# Designing a minibinder for a Copia-like N-terminal domain

The target is a retrotransposon Copia-like N-terminal domain-containing protein from flowering plants (Mesangiospermae), and the sequence used here may be just one domain of it.

Target sequence: MAMSGAKFEVVKFNGEGNFGLWQTRVKDLLAQQGILKALQSTKPASMEDEDWEELQQRATGTIRLCLADDIMYHVMDLTSPREIWSKLESQFMS

The site is largely helical, with an acidic stretch (E50, D51, E53, E54), basic side chains (K7, K12, R58, R64) and nonpolar or aromatic ones (M3, F8, L65, M72, Y73, M76). The binder is a 94-residue helical miniprotein.

Starting binder: GITLAEAQEAMLRKLPAVEELSRRPASSPERKLRLAENYAINLVAGAELFARSDPRVSYALYDEAIETAEREGLSIHPELYREREEVRRRAARQ

A model of the two together, with the target as the first chain:
């Protein structure tokens, strides 16, 4: 693959600068990949567990690639993209 | 937050589940490629997390990501080869 655009198209969030703009860019990237629904708290009823698991792994990896190392530390113990997203919002959204 | 060491341990605990999903029989060739890409993406995130403190581990994770992509016929962003080489050089200085 030409590794996902996340790593090379989005400036990594390092705890400084415009968190809202960074959020918007990452959401756009997830939407372009057709995986924005990974940010839901629960699996859609119509989705198979295997497809949900794939979506969860893809979104998690994508979000992590958009984070600088020291921000990545804060979210590594979380198990889902929704949890990661909510944690970042709680810490950086003013 | 958690420490760097705790984050690194969490990443190493999470990678096997991503690998396992990528190695299961897939319902389609396209899904097999997506699951391999998911594994590679997560390996690169892990490689970044180890790059400064433990460049030998970082090298192994980059190398596995690149080998996974090569094995599956996925194209690879040229910068990933440069990043692997950088951690290889850093490891050699230890």
């Amino acid at each position: 693959m030409a590794m996902s655009g996340a790593k090379f198209e989005v400036v990594k969030f390092n705890g400084e600068g415009n968190f809202g703009l960074w959020q918007t860019r990452v959401k756009d990237l997830l939407a372009q990949q057709g995986i924005l629904k990974a940010l839901q708290s629960t699996k859609p009823a119509s989705m198979e567990d295997e497809d949900w698991e794939e979506l969860q792994q893809r979104a998690t990896g994508t979000i992590r690639l958009c984070l600088a190392d020291d921000i990545m530390y804060h979210v590594m113990d979380l198990t889902s993209p929704r949890e990661i997203w909510s944690k970042l919002e709680s810490q950086f959204m003013s | 937050g958690i420490t760097l060491a705790e984050a690194q341990e969490a990443m190493l605990r999470k990678l096997p589940a991503v690998e396992e999903l990528s190695r299961r029989p897939a319902s389609s060739p396209e899904r097999k490629l997506r699951l391999a890409e998911n594994y590679a993406i997560n390996l690169v995130a892990g490689a970044e997390l180890f790059a400064r403190s433990d460049p030998r581990v970082s090298y192994a994770l980059y190398d596995e990501a690149i080998e996974t992509a090569e094995r599956e016929g996925l194209s690879i962003h040229p910068e990933l080869y440069r990043e692997r080489e950088e951690v290889r050089r850093r490891a050699a200085r230890q």

All structures and all shifts in binding described here come from computation, and none has been checked by experiment. Each round makes one change to the parent sequence, the best binder so far.

## Round 1: E83→L

What happens when a charge gives way to a hydrocarbon? E83→L replaces a glutamate in the binder's fourth helix that forms a salt bridge with target K7.

Predicted affinity decreases sharply, and the change is dropped. Leucine packs against target F8 but cannot pair with the lysine, and some contacts elsewhere also disappear. The charge pair is probably worth more than the added packing.

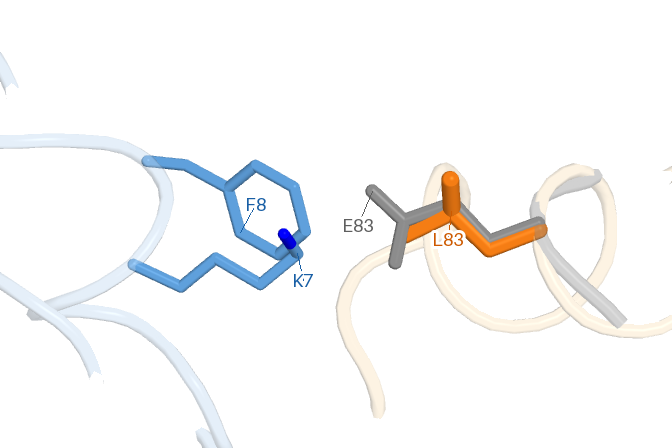
E83→L beside target K7 and F8, with the old side chain in gray, the new one in orange and target residues in blue. In every panel, a dashed line is a polar contact in that particular model; some don't hold up in repeat predictions, and the text doesn't count them.

## Round 2: T3→S

Does a methyl group near the binder's N-terminus matter? T3→S trims a loop residue that has no steady contact with the target.

Predicted affinity is essentially unchanged, so T3 stays. Serine makes no steady contact either, which probably explains the indifference.

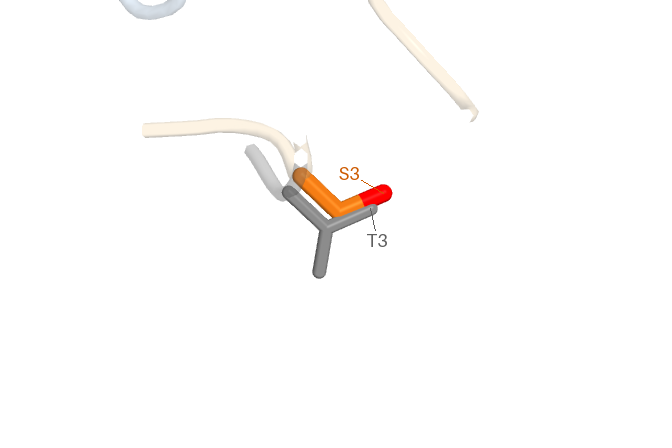
T3→S, with no target residue near enough to draw.

## Round 3: I76→A

How much does a glancing contact contribute? I76→A shortens a binder loop residue that just grazes target M1.

The modelled complex is about as stable as before, and the parent sequence stands. Alanine grazes target M3, and binder A69 now packs against that methionine. The isoleucine seems to supply little that cannot be replaced.

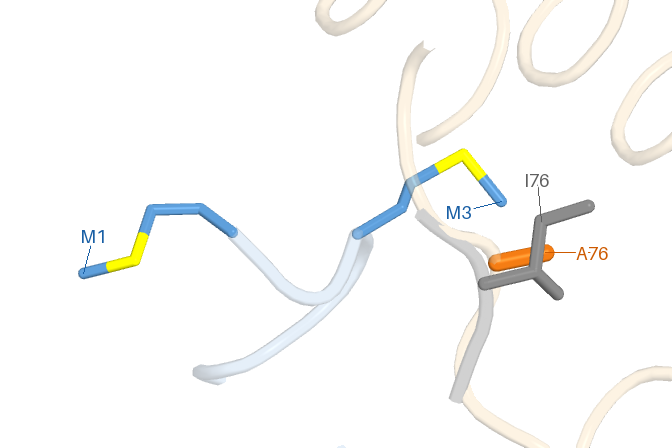
I76→A near target M1 and M3.

## Round 4: I41→M

Can one hydrophobic side chain stand in for another? I41→M alters a residue in the binder's second helix that nestles against target M3, R58, G61 and L65.

The change is predicted to destabilize the complex severely and is discarded. No reliable binding arrangement emerges, so the new contacts are unknown. Plausibly, compact, branched isoleucine fits the space over G61 in a way that longer, flexible methionine cannot.

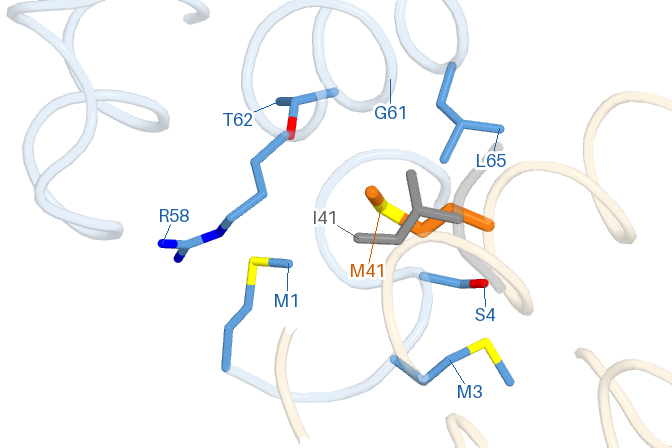
I41→M with target M1, M3, S4, R58, G61, T62 and L65.

## Round 5: A60→R

What does an added positive charge do in the third helix? A60→R replaces a binder alanine with no lasting target contact.

Predicted affinity barely moves, and A60 is retained. Arginine finds no steady partner on the target, so its charge apparently goes unused.

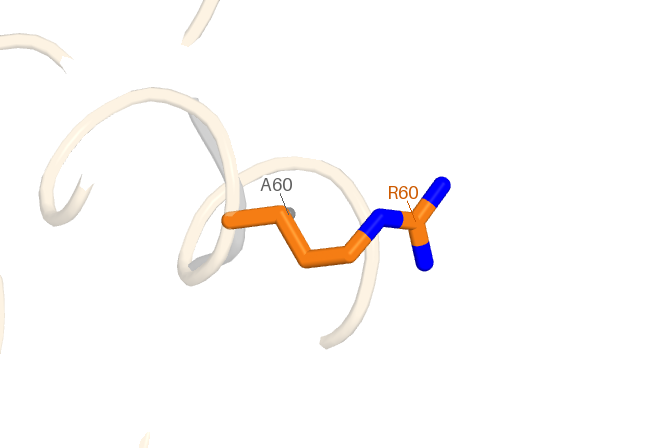
A60→R, with no target residue within drawing range.

## Round 6: N38→W

How does a large aromatic ring compare with a small amide? N38→W replaces a second-helix residue that hydrogen-bonds to the backbone of target E54 and both packs against and hydrogen-bonds to target R58.

A large decrease in predicted affinity follows, and N38 stays. The binder can no longer be placed with confidence. Tryptophan probably crowds this spot and cannot reproduce the amide's hydrogen bonds.

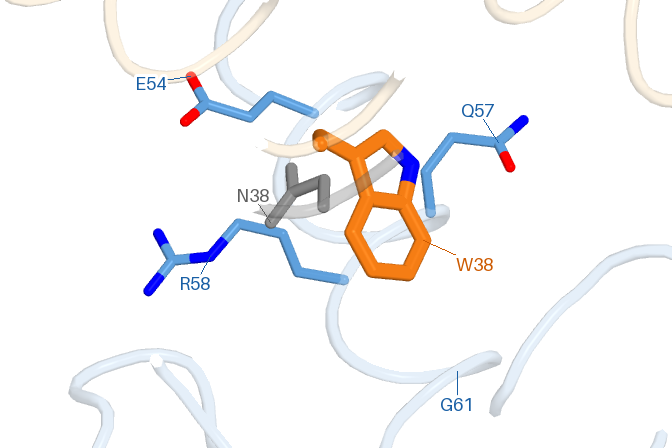
N38→W with target E54, Q57, R58 and G61.

## Round 7: H77→V

Which suits a neighboring phenylalanine, a ring or a branched chain? H77→V alters a binder loop residue that rests against target F8.

Predicted affinity decreases, so the change is set aside. Valine touches both F8 and target S4, while binder R24 and R31 lose contacts with the acidic stretch. Histidine's flat ring may suit F8 better, though the local contacts alone do not explain the drop.

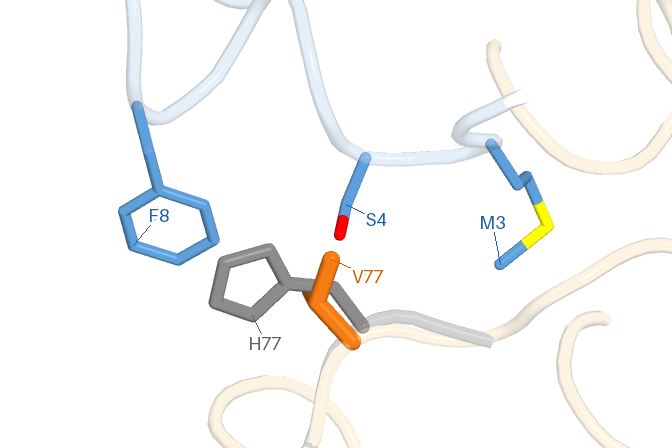
H77→V beside target M3, S4 and F8.

## Round 8: V18→I

What difference does one extra carbon make? V18→I extends a residue in the binder's first helix that packs against target Q57.

This change is predicted to destabilize the complex and is not kept. Isoleucine still meets Q57, while binder K14 loses its packing against target M76. These contacts offer no clear explanation.

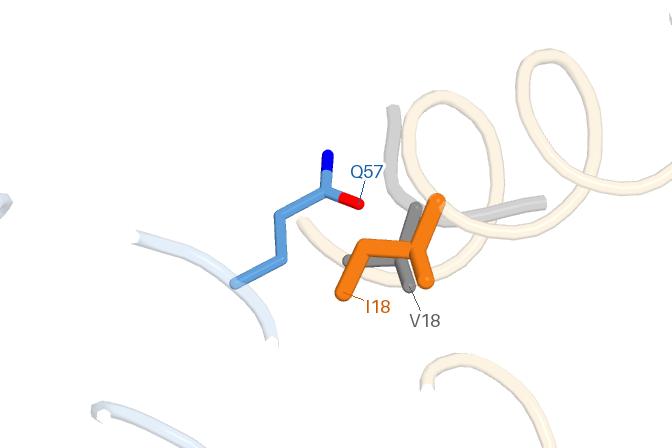
V18→I beside target Q57.

## Round 9: L49→F

What does an aromatic ring do among methionines and a tyrosine? L49→F enlarges a second-helix residue that lies against target M72 and Y73.

Predicted affinity increases, and F49 enters the parent sequence. Phenylalanine keeps both neighbors and also reaches target M76. Aromatic rings pack well with methionine and tyrosine, and fuller coverage of this patch probably outweighs the contacts lost at binder I2, K14 and V18.

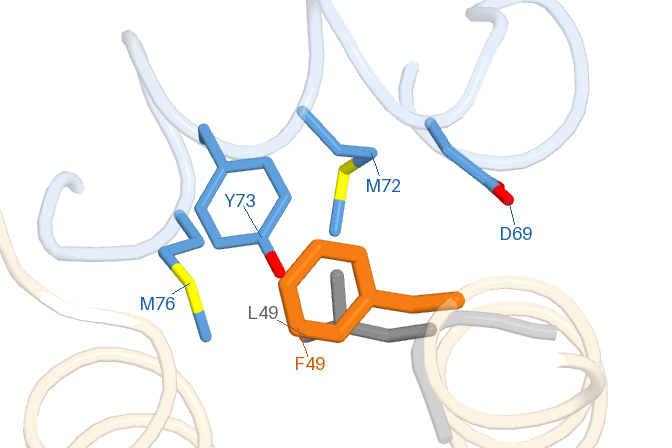
L49→F with target D69, M72, Y73 and M76.

## Round 10: L80→Y

How does the fourth helix respond to an aromatic side chain? L80→Y replaces a binder leucine packed against target M3 and K7.

Predicted affinity stays about level, and L80 remains. Tyrosine keeps those contacts, reaches target F8 and hydrogen-bonds to the backbone of target S4. However, binder V44 loses its contact with K7 and K14 with M76, so gains and losses may cancel.

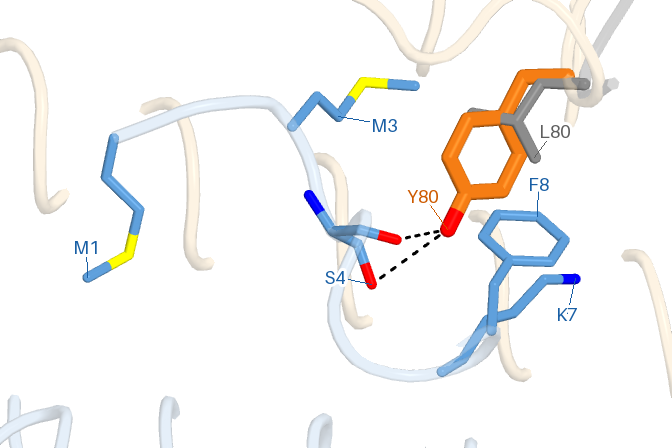
L80→Y with target M1, M3, S4, K7 and F8.

## Round 11: T3→S

Does T3→S behave differently with F49 in place? The binder's threonine still has no steady target contact.

Again there is no appreciable shift in predicted affinity, and T3 is kept. Serine only brushes target Y73, probably too lightly to matter.

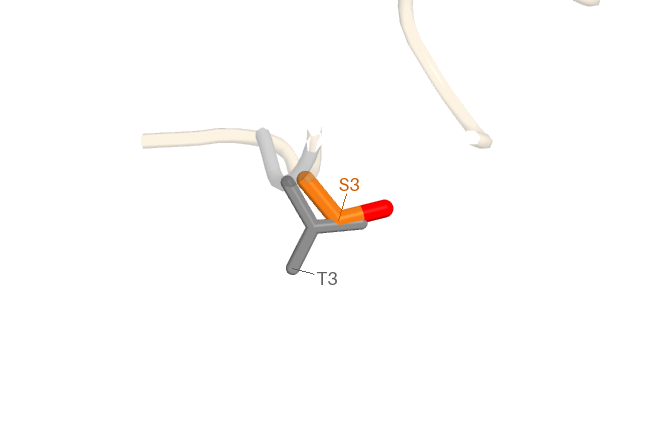
T3→S in the F49 binder, with no target residue close enough to show.

## Round 12: H77→G

What if position 77 has no side chain at all? H77→G removes a binder ring that, in the current parent sequence, packs against target S4 and F8.

The change is predicted to destabilize the complex, so histidine stays. Glycine makes no steady contact, may loosen the loop, and comes with the loss of the salt bridge from binder E48 to target K7. Together with the valine result, this suggests that histidine's shape suits the spot.

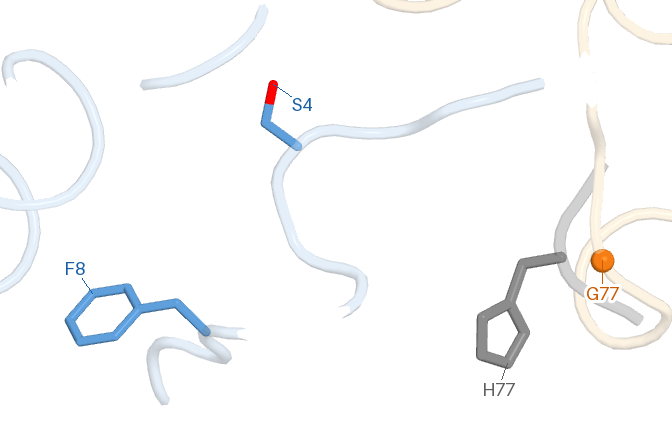
H77→G beside target S4 and F8.

## Round 13: L35→R

What happens when a positive charge replaces leucine beside a glutamate? L35→R alters a second-helix residue that packs against target E54.

Predicted affinity increases, and R35 is carried forward. Arginine lies along target E50 and E54 and forms salt bridges with both, while binder R31 gives up its packing and salt bridge with E50. The likely advantage is that arginine's long stem preserves packing while its tip complements the acidic surface.

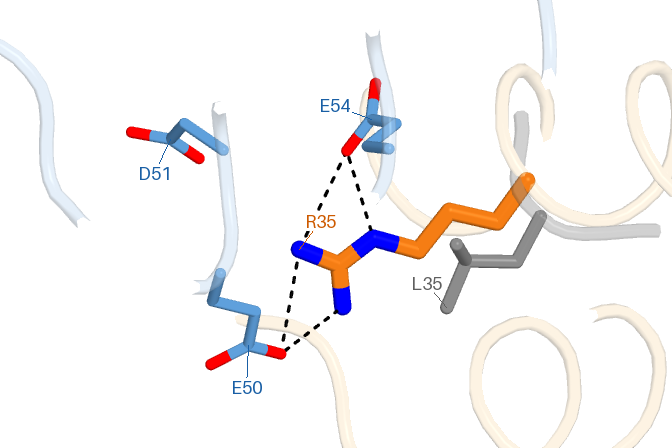
L35→R with target E50, D51 and E54.

## Round 14: A17→E

Does the side chain matter where the backbone makes the contact? A17→E replaces a first-helix residue whose backbone hydrogen-bonds to target Q57.

Predicted affinity holds steady, and A17 stays. The backbone bond persists and the carboxylate gains no partner, which probably leaves the interface much as it was.

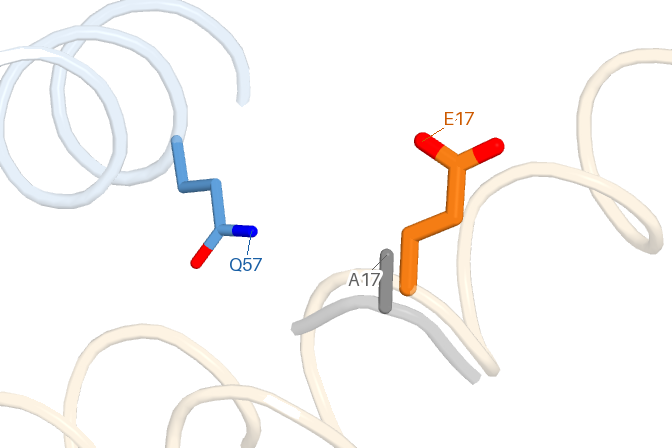
A17→E beside target Q57.

## Round 15: E79→M

Is a nonpolar residue a better neighbor for target F8? E79→M replaces a fourth-helix glutamate that packs against that ring.

The change is predicted neither to stabilize nor to destabilize the complex noticeably, and it is not adopted. Methionine packs against F8 too, suggesting that this contact does not depend on charge.

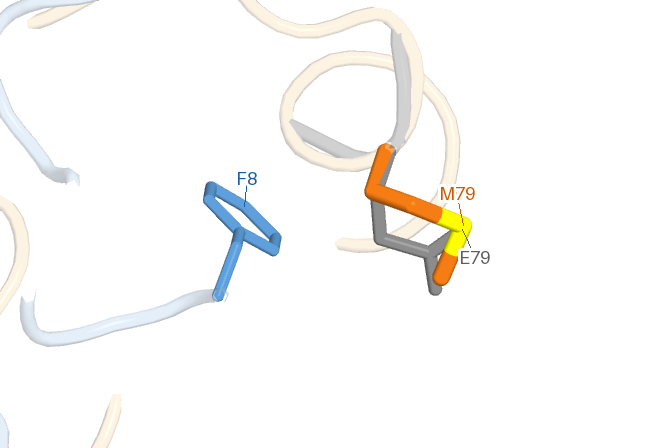
E79→M beside target F8.

## Round 16: V44→A

What follows from shrinking a small hydrophobic residue? V44→A trims a second-helix side chain that touches target M3, K7 and L65.

Predicted affinity decreases, and valine is retained. Alanine barely reaches L65, while binder I41 loses contact with L65 and L80 with K7. Valine probably fills space that holds this cluster together.

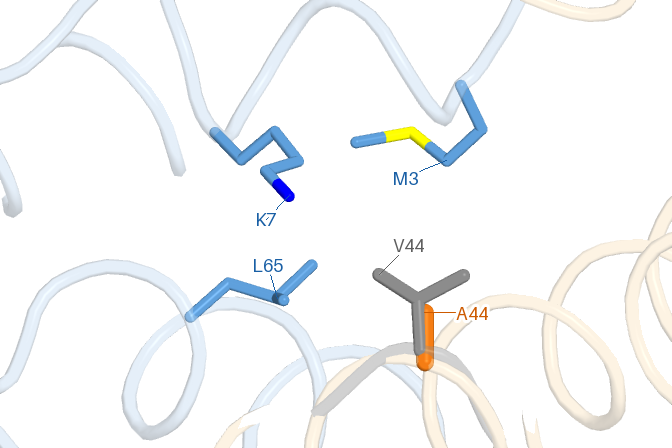
V44→A with target M3, K7 and L65.

## Round 17: K14→Y

How does a neutral ring compare with a lysine here? K14→Y replaces a first-helix residue that hydrogen-bonds to the backbone of target L78 and sits near positively charged target R64.

The change is predicted to stabilize the complex, and Y14 joins the parent sequence. Tyrosine gives up the hydrogen bond but packs against target T60 and T79, and binder N42 gains a hydrogen bond to the backbone of target G61. Relief of charge repulsion and new packing may both contribute.

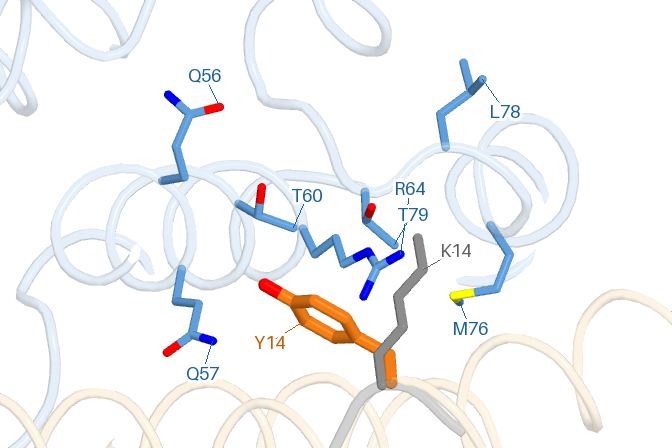
K14→Y with target Q56, Q57, T60, R64, M76, L78 and T79.

## Round 18: V18→Y

What does another tyrosine do one helical turn along? V18→Y replaces the binder valine that rests on target Q57.

Predicted affinity is much the same, so V18 stays. Tyrosine keeps the Q57 contact and hydrogen-bonds to target R64, while contacts shuffle near the binder's N-terminus. Since this larger residue is tolerated, albeit in a different parent sequence, bulk alone is unlikely to explain the isoleucine result.

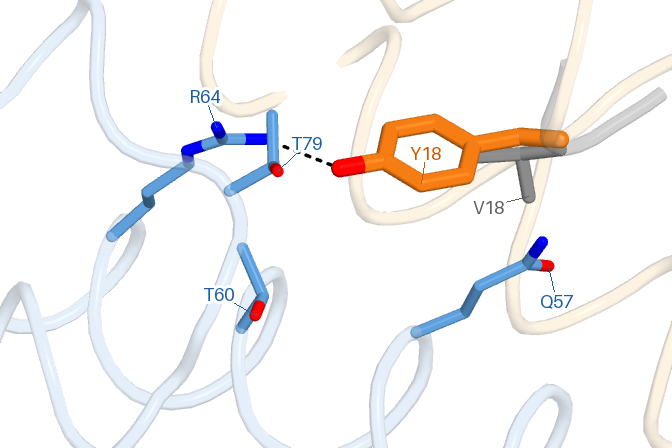
V18→Y with target Q57, T60, R64 and T79.

## Round 19: E79→D

Does side-chain length matter beside target F8? E79→D shortens the binder glutamate that packs against it, while keeping the charge.

Predicted affinity shows no real shift, and E79 remains. Aspartate touches F8 just as glutamate and methionine do, so the position appears permissive.

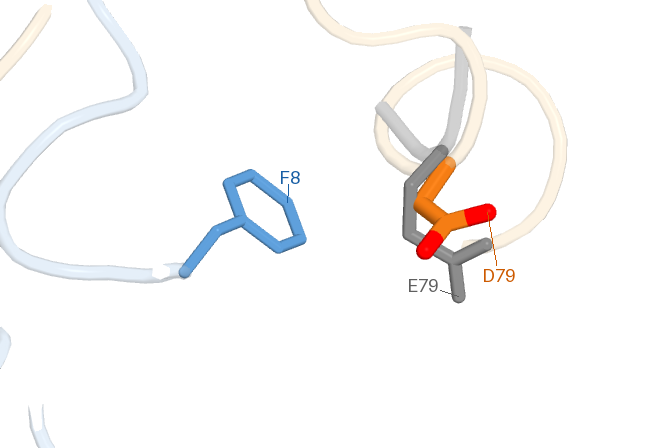
E79→D beside target F8.

## The resulting design

The best design combines L49→F, L35→R and K14→Y. Its predicted affinity is far higher than that of the starting binder, and its interface is modelled with confidence.

Final binder: GITLAEAQEAMLRYLPAVEELSRRPASSPERKLRRAENYAINLVAGAEFFARSDPRVSYALYDEAIETAEREGLSIHPELYREREEVRRRAARQ

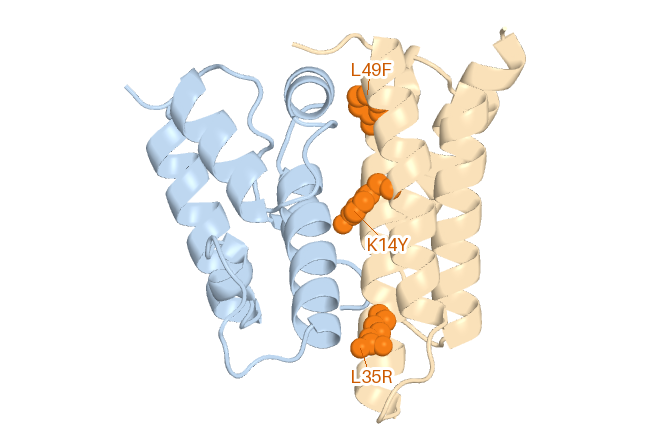
The final complex, with the target in pale blue, the binder in pale orange and the side chains that differ from the start as orange spheres.

## What this target wants from a binder

The predictions favor a closely fitted second helix. On the binder, that means a small amide at 38 to hydrogen-bond with target E54 and R58, branched hydrophobic residues at 41 and 44 against the surface formed by target M3, G61 and L65, and an aromatic ring at 49 over target M72, Y73 and M76.

Around this core, they favor matched charges: arginine at binder position 35 facing target E50 and E54, and glutamate at 83 facing target K7. Tyrosine at 14 suits target T60 and T79, and histidine at 77 suits target F8. Binder positions 3, 17, 60, 76, 79 and 80 tolerate the changes tried, without predicted gain.

The predictions argue against tryptophan at 38, methionine at 41, alanine at 44, valine or glycine at 77, leucine at 83 and isoleucine at 18. They also disfavor lysine at 14, near target R64. An added contact does not guarantee higher predicted affinity, particularly when it costs a well-placed salt bridge.